Engineer: The target is the A2 globin subunit of the giant extracellular hemoglobin of Oligobrachia mashikoi. The site is a mostly helical surface that mixes nonpolar residues with arginines.

Target sequence: DCTSLNRLLVKRQWAEAYGEGTNRELLGNRIWEDLFANMPDARGLFSRVNGNDIDSSEFQAHSLRVLGGLDMCVASLDDVPVLNALLARLNSQHDSRGIPAAGYPAFVASAISAVRATVGARSFDNDAWNSCMNQIVSGISG

Starting minibinder, 63 residues: DESDSDLEEIIAIMKAYFKDNPNFTNEDLLRAFFILFDFDADEDEFEKSLSDPDFIKELRRLI

In silico complex, binder last:
Amino acid sequence: DCTSLNRLLVKRQWAEAYGEGTNRELLGNRIWEDLFANMPDARGLFSRVNGNDIDSSEFQAHSLRVLGGLDMCVASLDDVPVLNALLARLNSQHDSRGIPAAGYPAFVASAISAVRATVGARSFDNDAWNSCMNQIVSGISG
Amino acid sequence: DESDSDLEEIIAIMKAYFKDNPNFTNEDLLRAFFILFDFDADEDEFEKSLSDPDFIKELRRLI
Repeated sequence: DCTSLNRLLVKRQWAEAYGEGTNRELLGNRIWEDLFANMPDARGLFSRVNGNDIDSSEFQAHSLRVLGGLDMCVASLDDVPVLNALLARLNSQHDSRGIPAAGYPAFVASAISAVRATVGARSFDNDAWNSCMNQIVSGISG
Repeated sequence: DESDSDLEEIIAIMKAYFKDNPNFTNEDLLRAFFILFDFDADEDEFEKSLSDPDFIKELRRLI
């Protein structure tokens, strides 16, 4: 489960991947390259933001919004009322997009893989990341 | 469009998010607003909004 210790570990490693001075575009690119390699049909879900060209202005802006949304969720893990309000808004935004149920765990796997690649595997806590990302994405998927 | 209660909720989420980072950049502020508002601006539209000092000043006043 996403316990207090797991939230601390996730927040620490997330800051190393996303925080001040990091290459957020590269972090995002690692997510999408992994996701589209493992679930090629997912690319069609991003036609609105030009998912066929990850390097496009439209998709990069989308990528940064996804990372920013994750940052808000991670920052709110210790504040249940705020996290719940945030997840409800994100769920409402995603509800109409027709994302297959398998897309959410695939995204979780790709996001975890991208963070691990960015911060290094040596100290990476897979159980903490899986538990906390599943909490976040379950709230978004509804 | 968003109701007054929706805007109040968005502002409350932003206040909580930025509480522990009082030195947040205008870019961070604007992106959080766009995320919560579900606004699909490309990079050019984002930069245009970022370069609007009256808009940024109003966002900072609200949080």

Analyst: Binder helix 1 lies against target Val82, Ala85, Leu86 and Arg89, helix 2 covers Gly68, Gly69 and Met72, and the following loop and helix 3 reach Arg48, Arg97 and Ser57. All structures and outcomes here are computed predictions, untested by experiment.

Engineer: Taking the best design so far as the baseline, is I13V/I35T/D42Q enhancing, neutral or detrimental for affinity?

Analyst: Strongly detrimental in the prediction, with no reliable binding pose. In the baseline, binder Ile13 rests on target Ala85 and Leu86, Ile35 on Arg65, Gly68, Gly69 and Met72, and loop residue Asp42 on Glu58. Smaller valine and polar threonine may weaken the nonpolar packing, but no single substitution can be blamed.

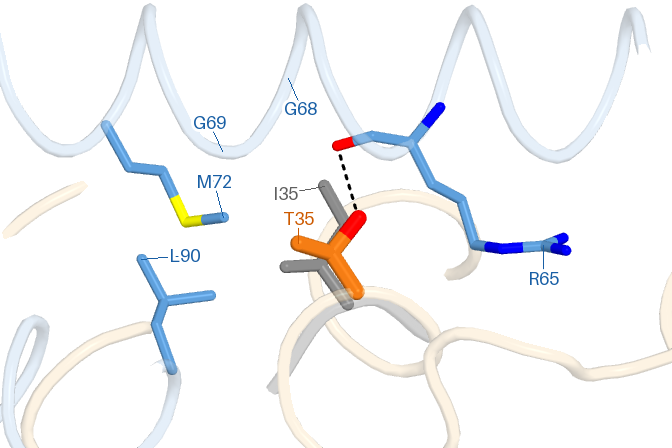
I35T beside target Arg65, Gly68, Gly69 and Met72, with the old side chain gray, the new one orange and target residues blue. Here and below, any dashes link polar atoms that lie close in one sampled model; the text goes by what most predictions agree on, which may be fewer bonds.

Engineer: Can R31D/A41Q be regarded as beneficial?

Analyst: No, it is predicted to be detrimental. On binder helix 2, aspartate removes Arg31's like-charge pairing with target Arg24, but also its packing against Leu64. Loop position 41 keeps its backbone hydrogen bond to target Arg65. Despite some new packing elsewhere, binder Asp28 loses its salt bridge to Arg24, which may contribute.

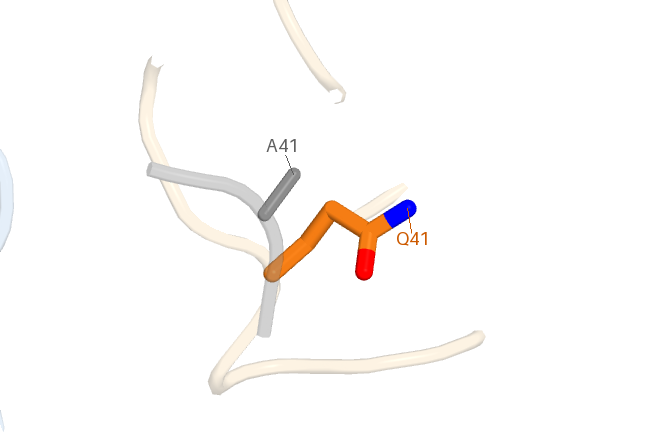
A41Q, with the previous binder superposed on the new pose.

Engineer: A41M: keep or toss?

Analyst: Either, as predicted binding is about the same, so alanine stays. Position 41 bonds to target Arg65 through its backbone, which methionine can do equally well. New packing by binder Ala32 and Phe39 may offset lost salt bridges to target Arg48 and Arg97.

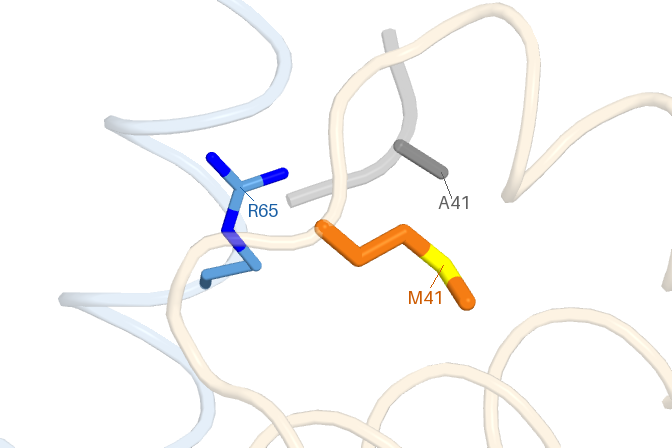
A41M beside target Arg65.

Engineer: Could I13L give the binder a tighter hold?

Analyst: Yes, the modelled hold is tighter, and this becomes the baseline. Leucine in helix 1 meets the same target residues as isoleucine, Ala85 and Leu86, so the contacts alone don't explain the gain. Branching farther from the backbone, it may fit this nonpolar patch better, and it generally favors helices.

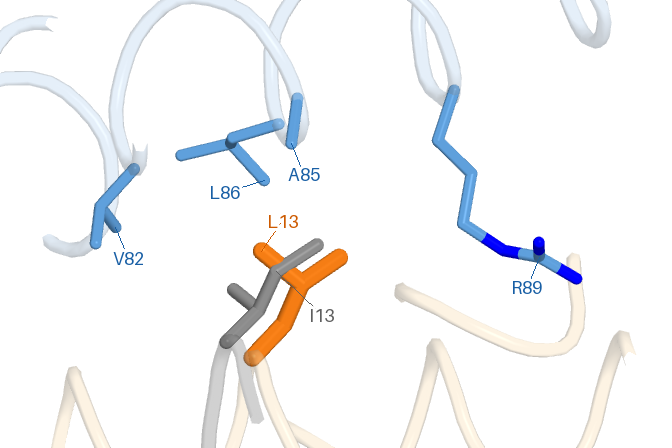
I13L among target Val82, Ala85, Leu86 and Arg89.

Engineer: Is the A16L variant stronger or weaker than the baseline?

Analyst: Weaker, by prediction. Both side chains touch target Val82 from helix 1, but with leucine there, binder Leu13 loses contact with target Ala85. The extra bulk may disturb the packing one turn away.

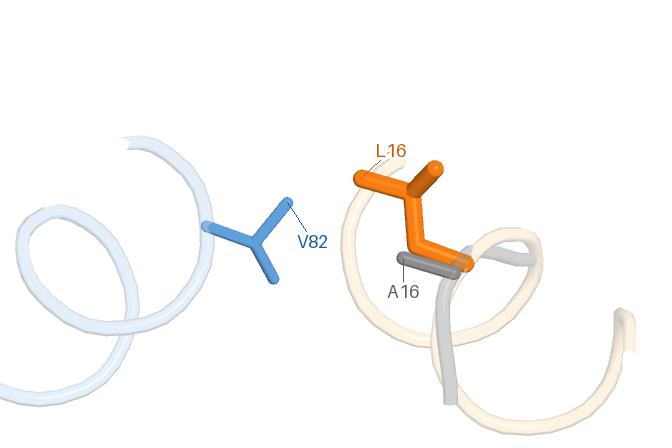
A16L beside target Val82.

Engineer: Would you expect D40E/E43M to help engage the target?

Analyst: Yes, it is expected to help slightly, and both substitutions carry forward. In the binder loop, Glu40 keeps the salt bridge to target Arg48 and trades the one to Arg65 for Arg97. On helix 3, Met43 removes a negative charge near target Glu25, retains the hydrogen bonds to Ser57, and extends packing from Gln60 and Ala61 to Ser57 and Leu64. Either change could be responsible.

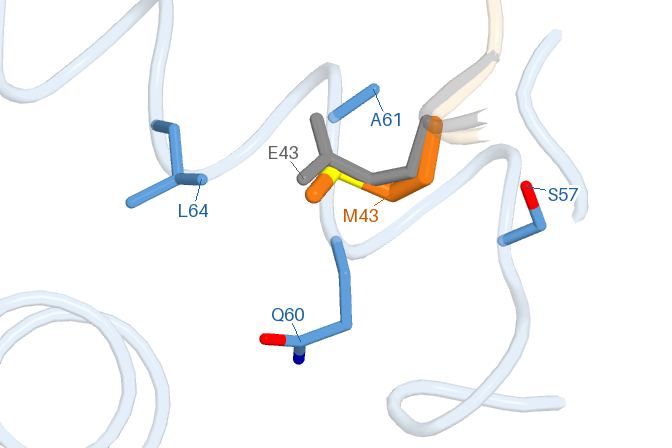
E43M with target Ser57, Gln60, Ala61 and Leu64.

Engineer: How would you classify D38G: enhancing, neutral or detrimental?

Analyst: Neutral, as computed, so the baseline stands. Binder Asp38 lies against target Gln93 and pairs with Arg97, whereas glycine only grazes Gln93. That loop salt bridge seems dispensable, perhaps because binder Glu40 also reaches Arg97.

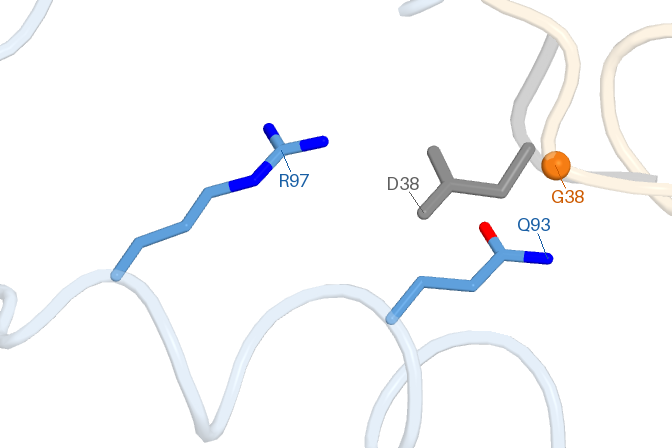
D38G near target Gln93 and Arg97.

Engineer: Does D44T count as beneficial?

Analyst: No, it is predicted to be inconsequential and is not kept. Aspartate and threonine at this helix 3 position both just brush target Ser57, so there is probably little to gain or lose.

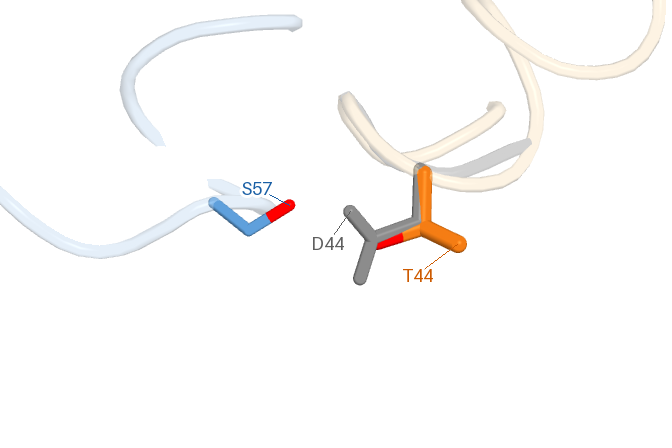
D44T near target Ser57.

Engineer: Y17M/D38Q/D42L: keep or toss, binding-wise?

Analyst: Toss; predicted binding is far worse, and the binder cannot be placed with confidence. In the baseline, Tyr17 on helix 1 hydrogen-bonds to target Asp71 and lies against it, Met72 and Ala75. Methionine lacks both the ring and the hydroxyl, a plausible cause. However, the binder also gives up Asp38, which pairs with target Arg97, and Asp42, which touches Ser57 and Glu58.

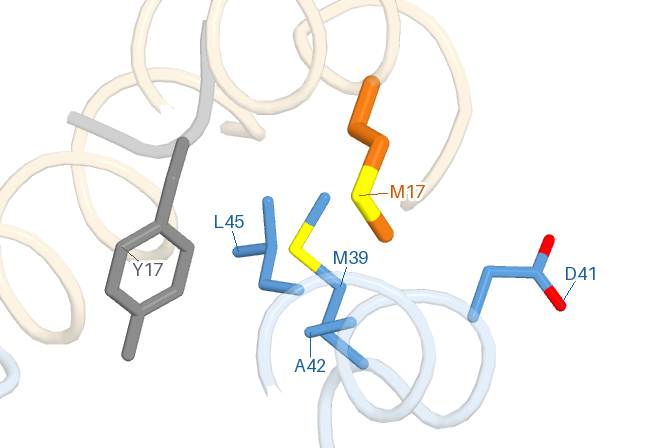
Y17M, with the previous binder superposed on the new pose, near target Met39, Asp41, Ala42 and Leu45.

Engineer: Could R31M tighten the hold?

Analyst: No, the modelled hold stays similar, and Arg31 remains. Methionine on helix 2 preserves contact with target Leu64, adds Arg65 and removes the positive charge near Arg24. That repulsion therefore seems minor. Given the earlier aspartate variant, reaching Leu64 may matter more than charge.

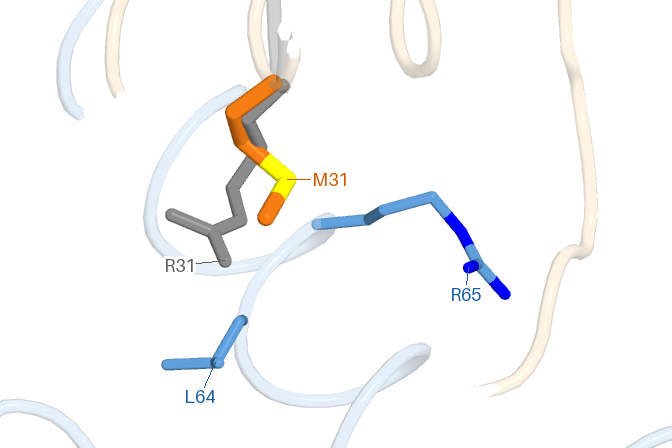
R31M beside target Leu64 and Arg65.

Engineer: Does L13D make a stronger or weaker binder than the baseline?

Analyst: Far weaker in the prediction, with no credible pose. This single substitution replaces the leucine covering target Ala85 and Leu86 with a short, charged side chain. Burying a carboxylate against nonpolar residues costs it its hydration, which probably explains the loss.

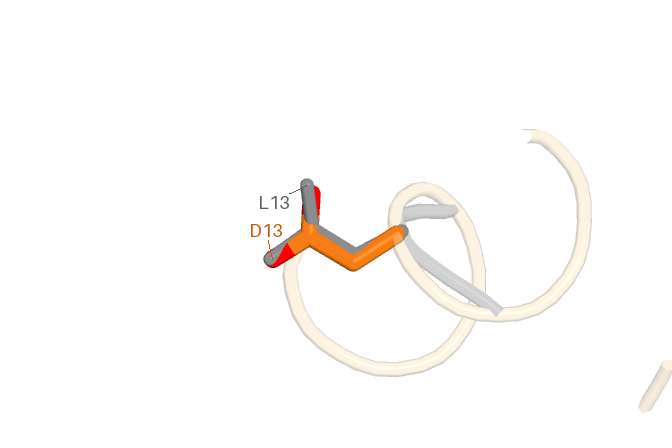
L13D, with the previous binder superposed on the new pose.

Engineer: Should E40D/D44E help engagement?

Analyst: No, predicted engagement seems unaffected, so neither is kept. Binder Asp40 pairs with target Arg48 and Arg65, where Glu40 pairs with Arg48 and Arg97. The longer Glu44 turns a glancing contact with target Ser57 into a hydrogen bond. The arginine cluster appears to accept either acid, though the two substitutions could offset each other.

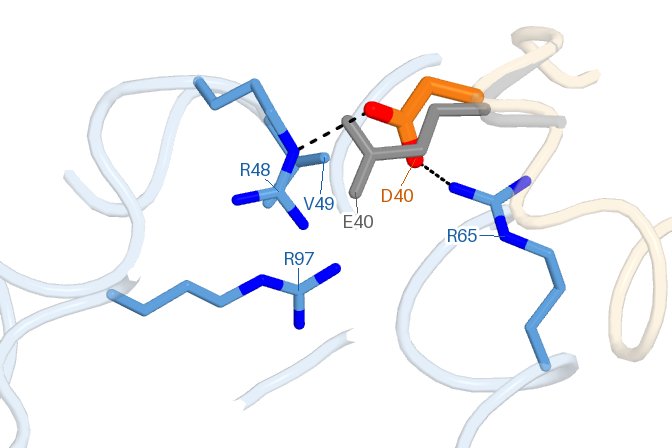
E40D among target Arg48, Val49, Arg65 and Arg97.

Engineer: Is D38L/F39Q/M43L enhancing, neutral or detrimental?

Analyst: Severely detrimental, as modelled, leaving no trustworthy pose. In the baseline, binder Asp38 pairs with target Arg97, its loop neighbor Phe39 skims Arg65, and Met43 spans Ser57, Gln60, Ala61 and Leu64. Losing Asp38's charge is an unlikely explanation by itself, since glycine is tolerated. Leucine may fit poorly at either position, or Phe39 may support the binder's fold; the contacts cannot settle it.

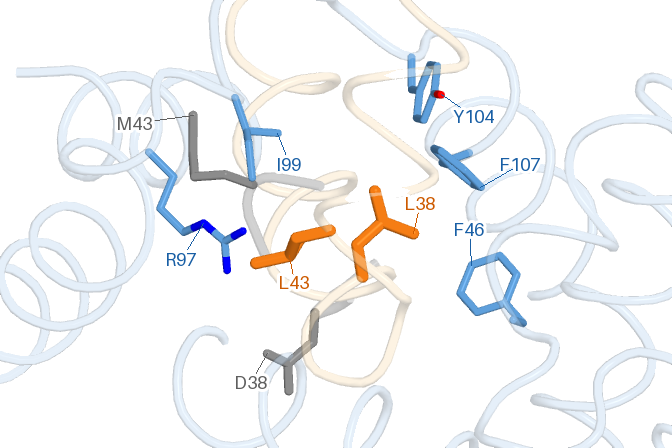
M43L and D38L, with the previous binder superposed on the new pose, near target Phe46, Arg97, Ile99, Tyr104 and Phe107.

Engineer: Can D6E/D20Q/K48R be regarded as beneficial?

Analyst: Yes, slightly, in the prediction, and all three join the baseline. On binder helix 1, Glu6 keeps the salt bridge to target Arg89 and now also lies against it. Gln20 touches target Ala75 and hydrogen-bonds to its backbone, where Asp20 has no lasting contact. Binder position 48, on helix 3, makes no stable target contact with either side chain. Longer reach at 6 and 20 may explain the gain, but neither is isolated.

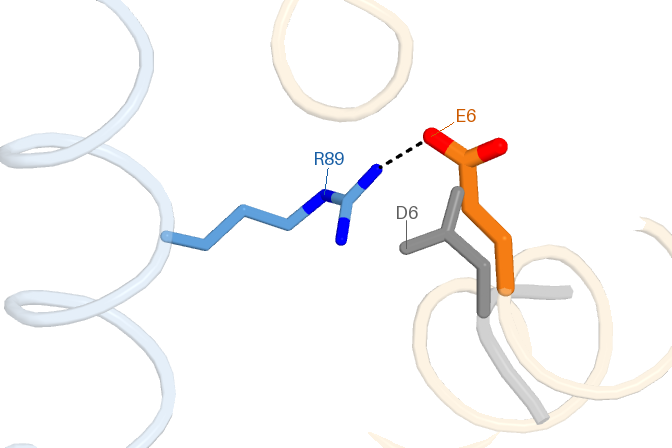
D6E beside target Arg89.

Engineer: Which design is best overall?

Analyst: The one carrying D6E/L13 in place of Ile13 along with the other retained changes, in full D6E/I13L/D20Q/D40E/E43M/K48R. It is predicted to bind far better than the start, with a confidently modelled interface.

Final sequence: DESDSELEEIIALMKAYFKQNPNFTNEDLLRAFFILFDFEADMDEFERSLSDPDFIKELRRLI

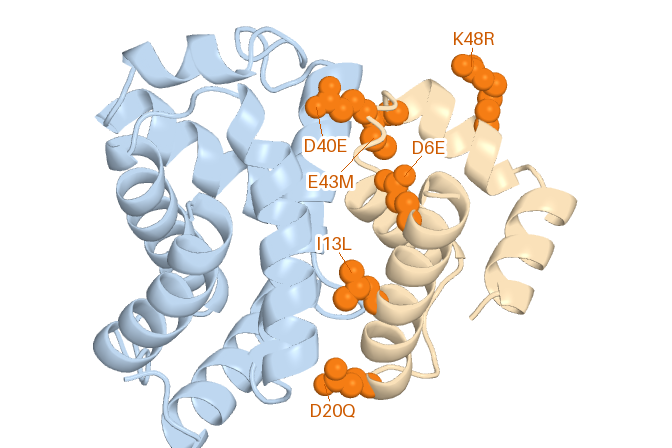
The final complex, with the target pale blue, the binder pale orange and side chains that differ from the start as orange spheres.

Engineer: What does this target want from a binder?

Analyst: The predictions favor a nonpolar center with acidic residues around it. The clearest preference is leucine at binder position 13, against target Ala85 and Leu86, with small Ala16 beside Val82. Binder Tyr17, Ile35 and Leu36 gather around target Met72, although none is varied alone.

Around that center, binder Glu6 and Glu9 pair with target Arg89, Asp28 with Arg24, and either acid at position 40 with Arg48. Binder Met43 and Gln20 extend the interface, each as part of a slightly favorable combination. Positions 31, 38, 41 and 44 each tolerate a single substitution without gain.

The predictions argue against a negative charge at 13 and extra bulk at 16. They also disfavor R31D/A41Q and, much more strongly, the combinations that replace Tyr17, Ile35 or Phe39, so those residues are safest retained.